A phenylalanine at the end of a short helix is the landmark of this site, set among leucines and a tyrosine, with lysines around the rim. The target is a STAS/SEC14 domain-containing protein from Flavobacteriaceae, and the binder is a 67-residue minibinder that meets it with two helices. All structures and outcomes here come from a computational model and have not been checked by experiment.

Target sequence: MFQSLKNSPFYKEAFNQLSYSFGTFYLFPGFVVAEINEGVVFSWEDHGKTVTEDIGNLYDENGEGLIYITNRVHNYSVNPIGWLQFYKSKYKLKAYVIVTYSKKGYSNTLLEKLFMSANIYRFTALEKAIEWAKKECLVSTSN

Starting binder: MSPDDRKFVRFLRRALPDWRRMLERNERMIANGEPESEEDRELVLERIRNIKILQVAARKMLRELLQ

Co-folded model of the target and the binder:
């Protein structure tokens, strides 16, 4: 049984991994799986800006943006001002995907909807979210 | 002001009334005792706190962009 990406069969499929003191980001063709460490207060200034720049330098996109999967295996919080700053940065996401294993993992979904033009998707199993993301990345001509 | 700044100002001006309505609804939920558990109540209170932080930040950003 696995909840973390490192302990999953998908670990070997990541083409890169960004490891920070506050979390780990696994890079896949077309999507990213993020795992933020327990107790972190995620903010744009301390965390989001650097991650966004590093991910942006590693992906070759045609302007459609990435699928971002937040795998909430740990309890962390997000400074709400960071969503304003992310919006202002104009970094485009194709979809925002939440994998949560408890009710607390949903704590700010309503605020996230206020900032996302992309659809928000929710799963309770990491495998399901990754399978969905892979399928979405293969759809190229369907409008 | 740049085209990007104009778009952001327009976003903030549209967002602030929506955030106010959301804040008022959540404050009413607390006042009426609507949350069914202490965990649910804590989630509503956290949402209220976060909306207030967003309102303060957005008003500051508007003042700075419109000067």
């Amino acid at each position: 049984m696995f909840q973390s990406l490192k302990n999953s069969p998908f670990y070997k499929e990541a083409f890169n991994q960004l490891s920070y003191s506050f979390g780990t980001f696994y890079l896949f063709p077309g999507f990213v799986v993020a795992e933020i460490n327990e107790g972190v207060v995620f903010s744009w200034e301390d965390h989001g800006k650097t991650v966004t720049e590093d991910i942006g330098n590693l992906y070759d996109e045609n302007g459609e943006g990435l699928i971002y999967i937040t795998n909430r295996v740990h309890n962390y919080s997000v400074n709400p001002i960071g969503w304003l700053q992310f919006y202002k940065s104009k970094y485009k996401l194709k979809a925002y995907v939440i994998v949560t294993y408890s009710k607390k993992g949903y704590s700010n979904t309503l605020l996230e909807k206020l900032f996302m033009s992309a659809n928000i998707y929710r799963f309770t199993a990491l495998e399901k979210a990754i399978e969905w993301a892979k399928k979405e990345c293969l759809v190229s001509t369907s409008n | 002001m740049s085209p990007d700044d104009r778009k952001f100002v327009r976003f903030l001006r549209r967002a602030l009334p929506d955030w106010r309505r959301m804040l008022e609804r959540n404050e009413r939920m607390i006042a009426n005792g609507e949350p069914e558990s202490e965990e649910d109540r804590e989630l509503v209170l956290e949402r209220i706190r976060n909306i207030k932080i967003l309102q303060v930040a957005a008003r500051k950003m508007l003042r700075e962009l419109l000067q």

The landmark is target Phe115, and the surrounding nonpolar surface includes Pro80, Ile81, Leu84, Tyr87, Leu110, Leu111 and Leu114. Mutations are always in the binder. Each candidate is built from and compared with the reference, meaning the best design so far.

## Candidate 1

Phe11Leu/Trp19Tyr is predicted to bind far worse. In the first helix of the reference, Phe11 rests against target Tyr87 and Phe115, while Trp19 covers target Leu84, Leu114 and Phe115. With both side chains made smaller, the model cannot place the binder reliably. Reduced cover around Phe115 is a plausible cause, though the two mutations cannot be separated.

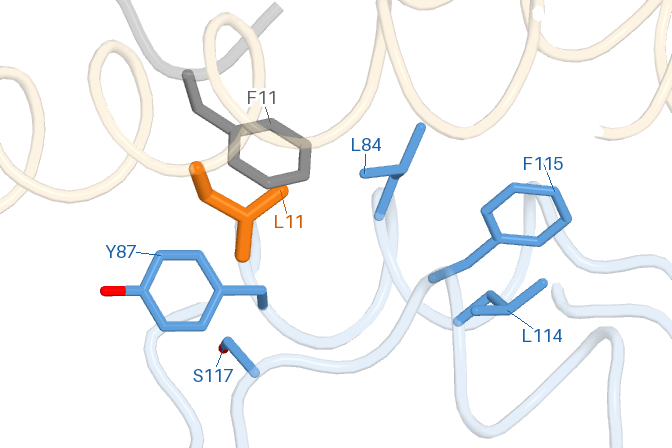
Phe11Leu near target Tyr87 and Phe115, with the old side chain in gray, the new one in orange and target residues in blue. The close-ups each come from a single predicted structure, whose polar contacts are dashed; the text counts only contacts that most of the models share.

## Candidate 2

For Phe11Gly/Ala57Asn, the predicted effect is strongly negative. Glycine removes the ring that meets target Tyr87 and Phe115, and it tends to destabilize helices. In the second helix, asparagine puts a polar amide where Ala57 touches target Ile81. Either could hurt, and no dependable binding mode emerges.

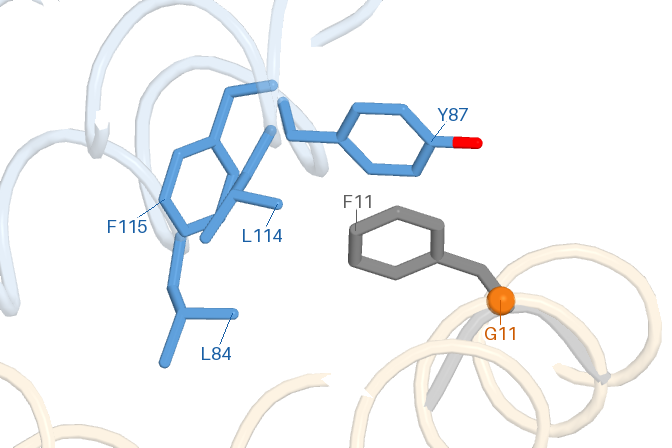
Phe11Gly, laid onto the earlier design's pose, near target Tyr87 and Phe115.

## Candidate 3

Leu12Ile/Ala58Met is predicted to be neutral. Leu12 and Ala58 both only graze target Leu84. Ile12 makes no lasting contact, whereas the longer Met58 settles against that leucine. Binder Trp19 and Met22 pick up target Leu111, and Arg47 hydrogen bonds to the target Ser107 backbone, but Leu54 loses target Leu84 and Ala57 loses target Ile81. Gains and losses seem to cancel, and the starting design remains the reference.

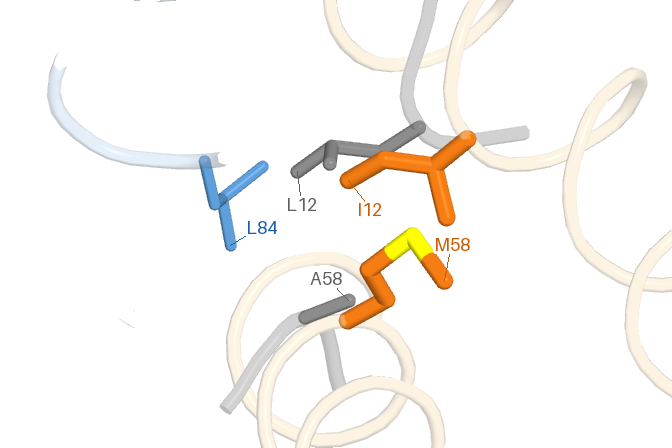
Ala58Met and Leu12Ile beside target Leu84.

## Candidate 4

Phe11Gln/Ala57Ile is expected to reduce affinity sharply, and the model again finds no convincing complex. Glutamine is a poor substitute for a nonpolar ring against target Tyr87 and Phe115. Isoleucine suits target Ile81 chemically, but may be too bulky for the space Ala57 occupies.

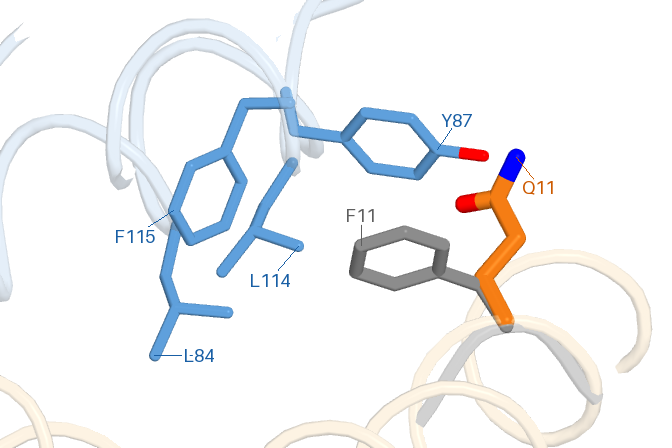
Phe11Gln, overlaid on the earlier design's pose, with target Tyr87 and Phe115.

## Candidate 5

Phe11Asn/Glu39Asp is predicted to bind worse, and its placement is uncertain. Glu39 only brushes target Lys103 and Lys104, and aspartate keeps its charge, so losing the Phe11 ring is the likelier cause. Nonpolar leucine, tiny glycine and two amides have now all accompanied predicted losses here, which suggests that target Tyr87 and Phe115 prefer an aromatic partner.

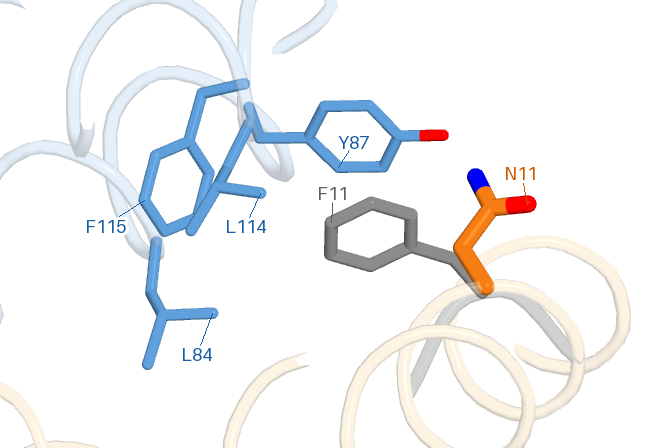
Phe11Asn, superimposed on the earlier design's pose, facing target Tyr87 and Phe115.

## Candidate 6

Ala15Lys/Val44Ile/Arg47Gln is expected to enhance affinity. Ala15 has no regular partner, but Lys15 is long enough to lie against target Phe115 and hydrogen bond to the Leu114 backbone. Ile44 just reaches target Thr109. Where Arg47 only skims target Leu110, Gln47 hydrogen bonds to the backbone of Thr109 and Leu110 and contacts Thr109 and Leu114.

The binder also shifts. Its Trp19 gains a hydrogen bond to the target Leu114 backbone and Ile51 meets that leucine, while Met22 leaves target Leu110 and Asn50 loses its bond to target Asn108. The added backbone bonding may explain the gain, and all three mutations enter the reference.

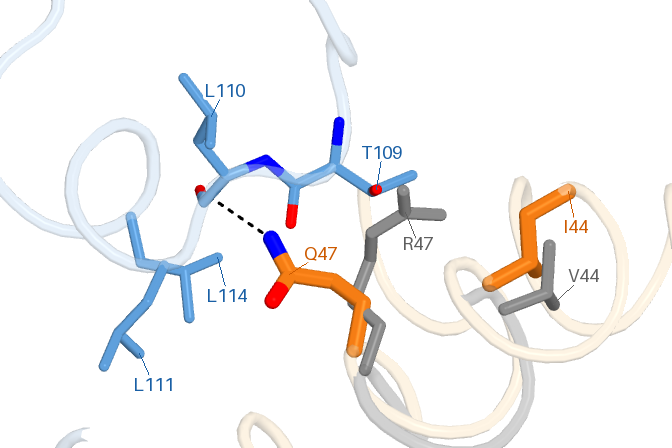
Arg47Gln and Val44Ile near target Thr109, Leu110, Leu111 and Leu114.

## Candidate 7

The predicted effect of Trp19Ile/Ile44Leu/Ile53Leu is negative. Trp19 covers target Leu114 and Phe115 and donates a backbone hydrogen bond, whereas Ile19 hardly reaches Leu114. Leu44 drifts off the target, and Leu53 keeps target Pro80 but loses Ile81. Binder Lys15 trades Phe115 for Leu114, and Gln47 stops packing against Thr109 and Leu114. Thinner packing on both helices probably accounts for the result.

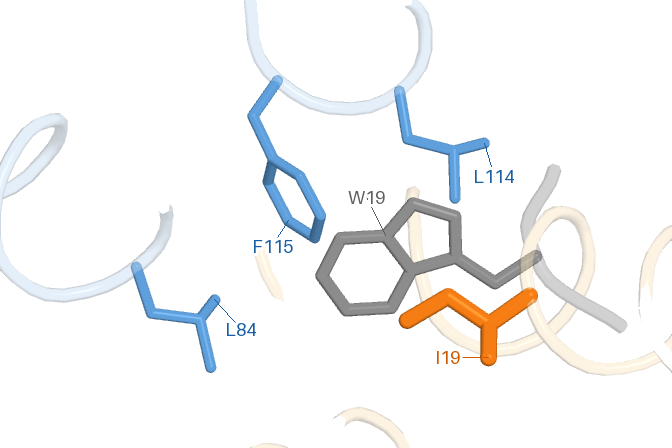
Trp19Ile with target Leu84, Leu114 and Phe115.

## Candidate 8

Trp19Phe/Gln47Arg is predicted to be beneficial. Phenylalanine cannot make the tryptophan's hydrogen bond, but unlike isoleucine it still covers target Leu114 and Phe115, so that bond looks dispensable. The restored Arg47 exchanges the glutamine's contacts for a bond to the target Ser107 backbone and packing against Leu111.

Binder Lys15 and Asp18 gain target Leu114 and Met22 regains Leu110, while Lys15, Asn50 and Ile51 lose Phe115, Leu111 and Leu114, respectively. This reshuffling singles out neither mutation, and both are carried forward.

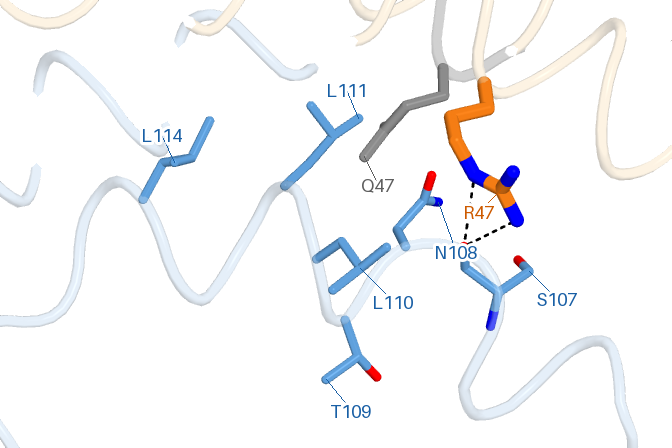
Gln47Arg alongside target Ser107, Leu110, Leu111 and Leu114.

## Candidate 9

Phe8Trp/Ile51Leu is predicted to be deleterious. Trp8 keeps the phenylalanine's contacts with target Tyr87 and Lys88 and adds Leu84, while Leu51 meets target Leu111 just as Ile51 does. The contacts do not explain the loss, though the larger ring may fit awkwardly. The reference is unchanged.

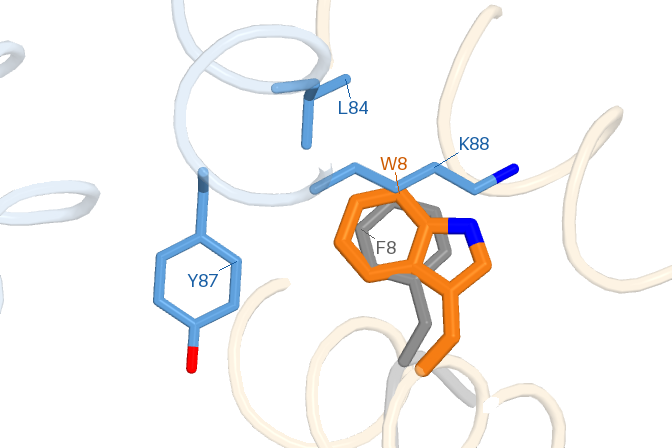
Phe8Trp beside target Leu84, Tyr87 and Lys88.

## Candidate 10

Lys7Glu/Met22Val/Asn50Asp is predicted to bind better. Lys7 has no stable contact, and in the starting design it sits near the like charge of target Lys90. Glu7 lies against target Tyr87 and hydrogen bonds to it, and its negative charge should suit this lysine-bearing edge.

Val22 keeps only Leu114 of the methionine's target partners, giving up Leu110 and Leu111. Asp50 retains target Pro80 and adds Leu111. Binder Arg47 moves from Leu111 to Leu110, and Lys15 and Asp18 stop packing against Leu114. The charge reversal is an appealing but untested explanation, and the three mutations join the reference together.

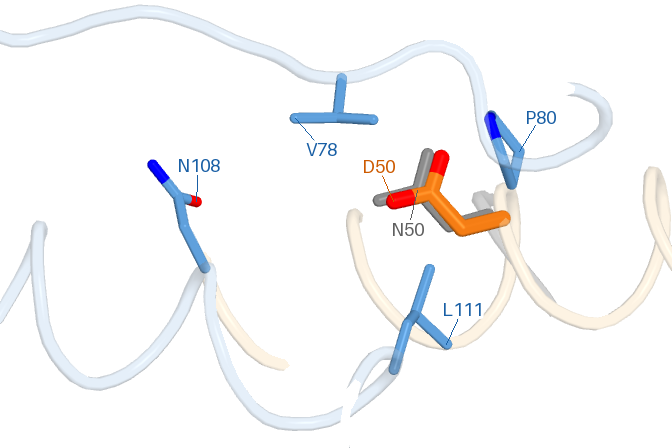
Asn50Asp among target Val78, Pro80, Asn108 and Leu111.

## Candidate 11

Phe8Trp/Arg47Gln is expected to reduce affinity substantially. Trp8 again adds target Leu84 to Tyr87 and Lys88, and Gln47 touches target Leu110 as the arginine does. No lost contact accounts for this. Tryptophan is the common factor with candidate 9, however, which casts suspicion on extra bulk at position 8.

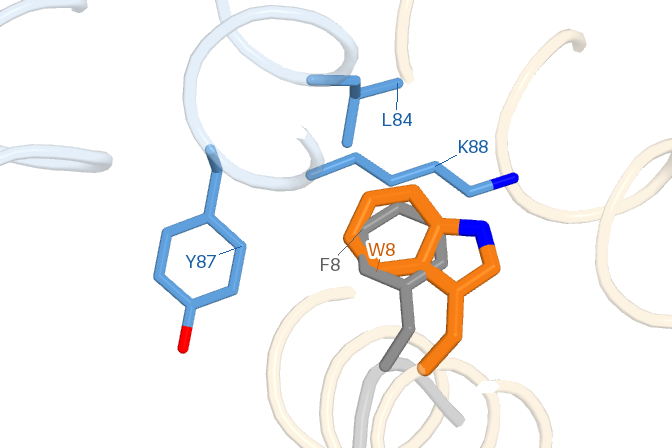
Phe8Trp with target Leu84, Tyr87 and Lys88.

## Candidate 12

With Ile53Val/Leu54Met, the design is predicted to bind much worse. Val53 still reaches target Pro80 and Ile81, though with a smaller side chain. Leu54 bridges target Pro80, Leu84 and Phe115, whereas Met54 swaps Leu84 for Leu111. Binder Arg47 gains a hydrogen bond to target Ser107, which apparently cannot offset the altered fit at the center of the site.

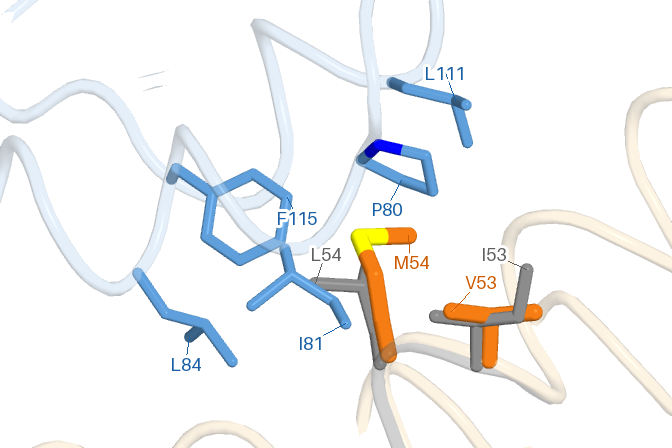
Leu54Met and Ile53Val against target Pro80, Ile81, Leu84, Leu111 and Phe115.

## Candidate 13

Phe8Glu/Leu54Phe has a strongly negative predicted effect, and the model settles on no trustworthy arrangement. Glu8 could in principle pair with target Lys88, but it gives up the ring that lies against Lys88 and Tyr87. Phe54 puts a broad, rigid group where leucine fits between target Pro80, Leu84 and Phe115. Either change might be responsible.

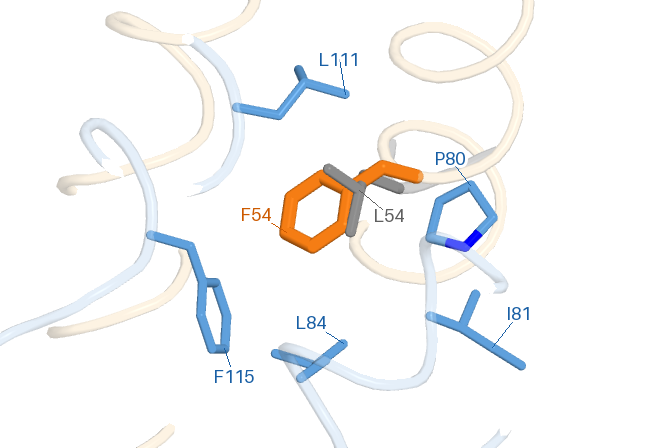
Leu54Phe surrounded by target Pro80, Ile81, Leu84, Leu111 and Phe115.

## Candidate 14

The predicted effect of Asn26Gln/Arg47Gln is positive. Asn26 makes no consistent contact, but glutamine, one methylene longer, reaches target Leu110. Gln47 keeps the arginine's contact with the same leucine, binder Val22 joins them, and Leu43 meets target Asn108. Fuller cover of Leu110 may be the benefit.

Both mutations are kept. Since Arg47Gln also appears in candidate 11, this result strengthens the case against Trp8.

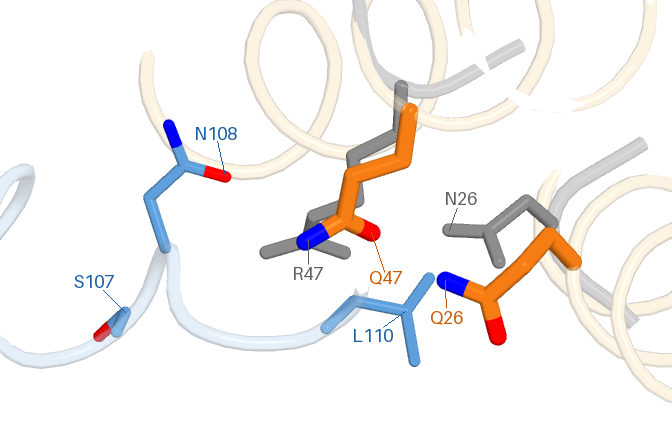
Arg47Gln and Asn26Gln near target Ser107, Asn108 and Leu110.

## Candidate 15

Asp4Gln/Phe11Val/Leu54Tyr is predicted to be highly deleterious, with no credible docked structure. Gln4 removes a negative charge next to target Lys90, Val11 withdraws the ring from target Tyr87 and Phe115, and Tyr54 brings bulk and a hydroxyl into the nonpolar center. The result agrees with earlier changes at positions 11 and 54, without showing which matters more.

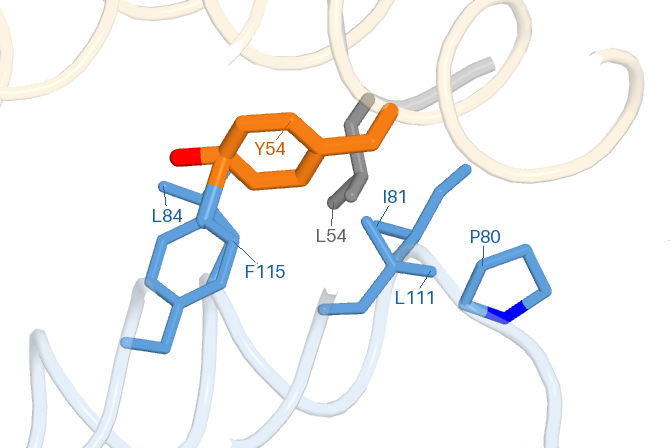
Leu54Tyr amid target Pro80, Ile81, Leu84, Leu111 and Phe115.

## Candidate 16

Pro17Arg/Ala58Gly/Met61Phe is expected to leave affinity about the same. Position 17 stays clear of the target with either residue. Gly58 grazes target Leu84 as alanine does, and Phe61 takes over the methionine's contact with it. Binder Lys15 regains target Phe115, but little else changes, suggesting that these peripheral positions are tolerant. The mutations are not retained.

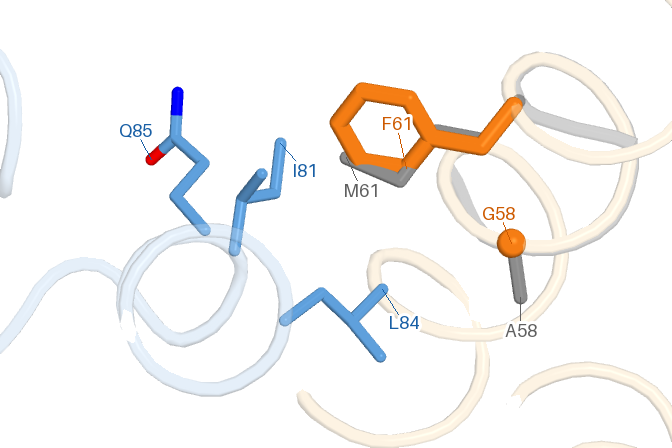
Met61Phe and Ala58Gly near target Ile81, Leu84 and Gln85.

## What the target wants

Candidate 14 is the best design overall, with a confidently modelled interface, and it is predicted to bind far better than the start. It carries Lys7Glu/Ala15Lys/Trp19Phe/Met22Val/Asn26Gln/Val44Ile/Arg47Gln/Asn50Asp.

Final binder: MSPDDREFVRFLRRKLPDFRRVLERQERMIANGEPESEEDRELILEQIRDIKILQVAARKMLRELLQ

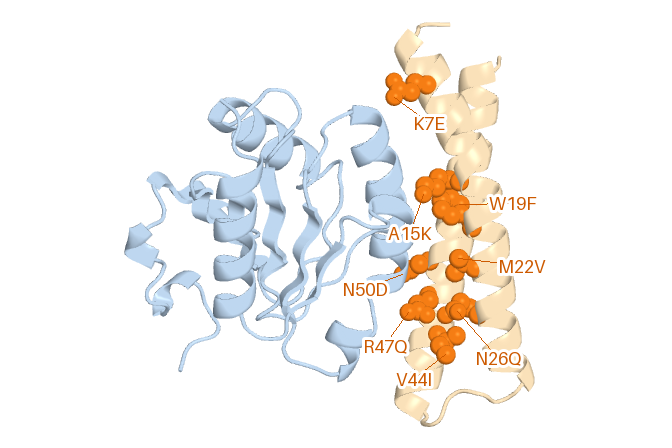
The whole final complex, with the target in pale blue, the binder in pale orange and side chains that differ from the start as orange spheres.

The predictions favor phenylalanines along the binder's first helix: Phe8 against target Tyr87 and Lys88, Phe11 against Tyr87 and Phe115, and Phe19 over Leu114 and Phe115. On the second helix they favor aliphatic side chains, with Leu54 between target Pro80, Leu84 and Phe115, Ile53 on Pro80 and Ile81, and a small Ala57 on Ile81.

Around this core, the preferred design has acidic Asp4 and Glu7 facing target Lys90, with Glu7 forming a salt bridge. Lys15 hydrogen bonds to the target Leu114 backbone, Asp50 lies against Pro80 and Leu111, and Val22, Gln26 and Gln47 cover Leu110. Position 47 appears to accept arginine or glutamine depending on its neighbors, and positions 58 and 61 allow some variety.

The predictions argue against losing the ring at 11 or 19, placing tryptophan or glutamate at 8, and replacing Leu54 with methionine or an aromatic. Because every candidate combines mutations, these preferences are inferred from recurring patterns and likely chemistry, and none is established for a single residue alone.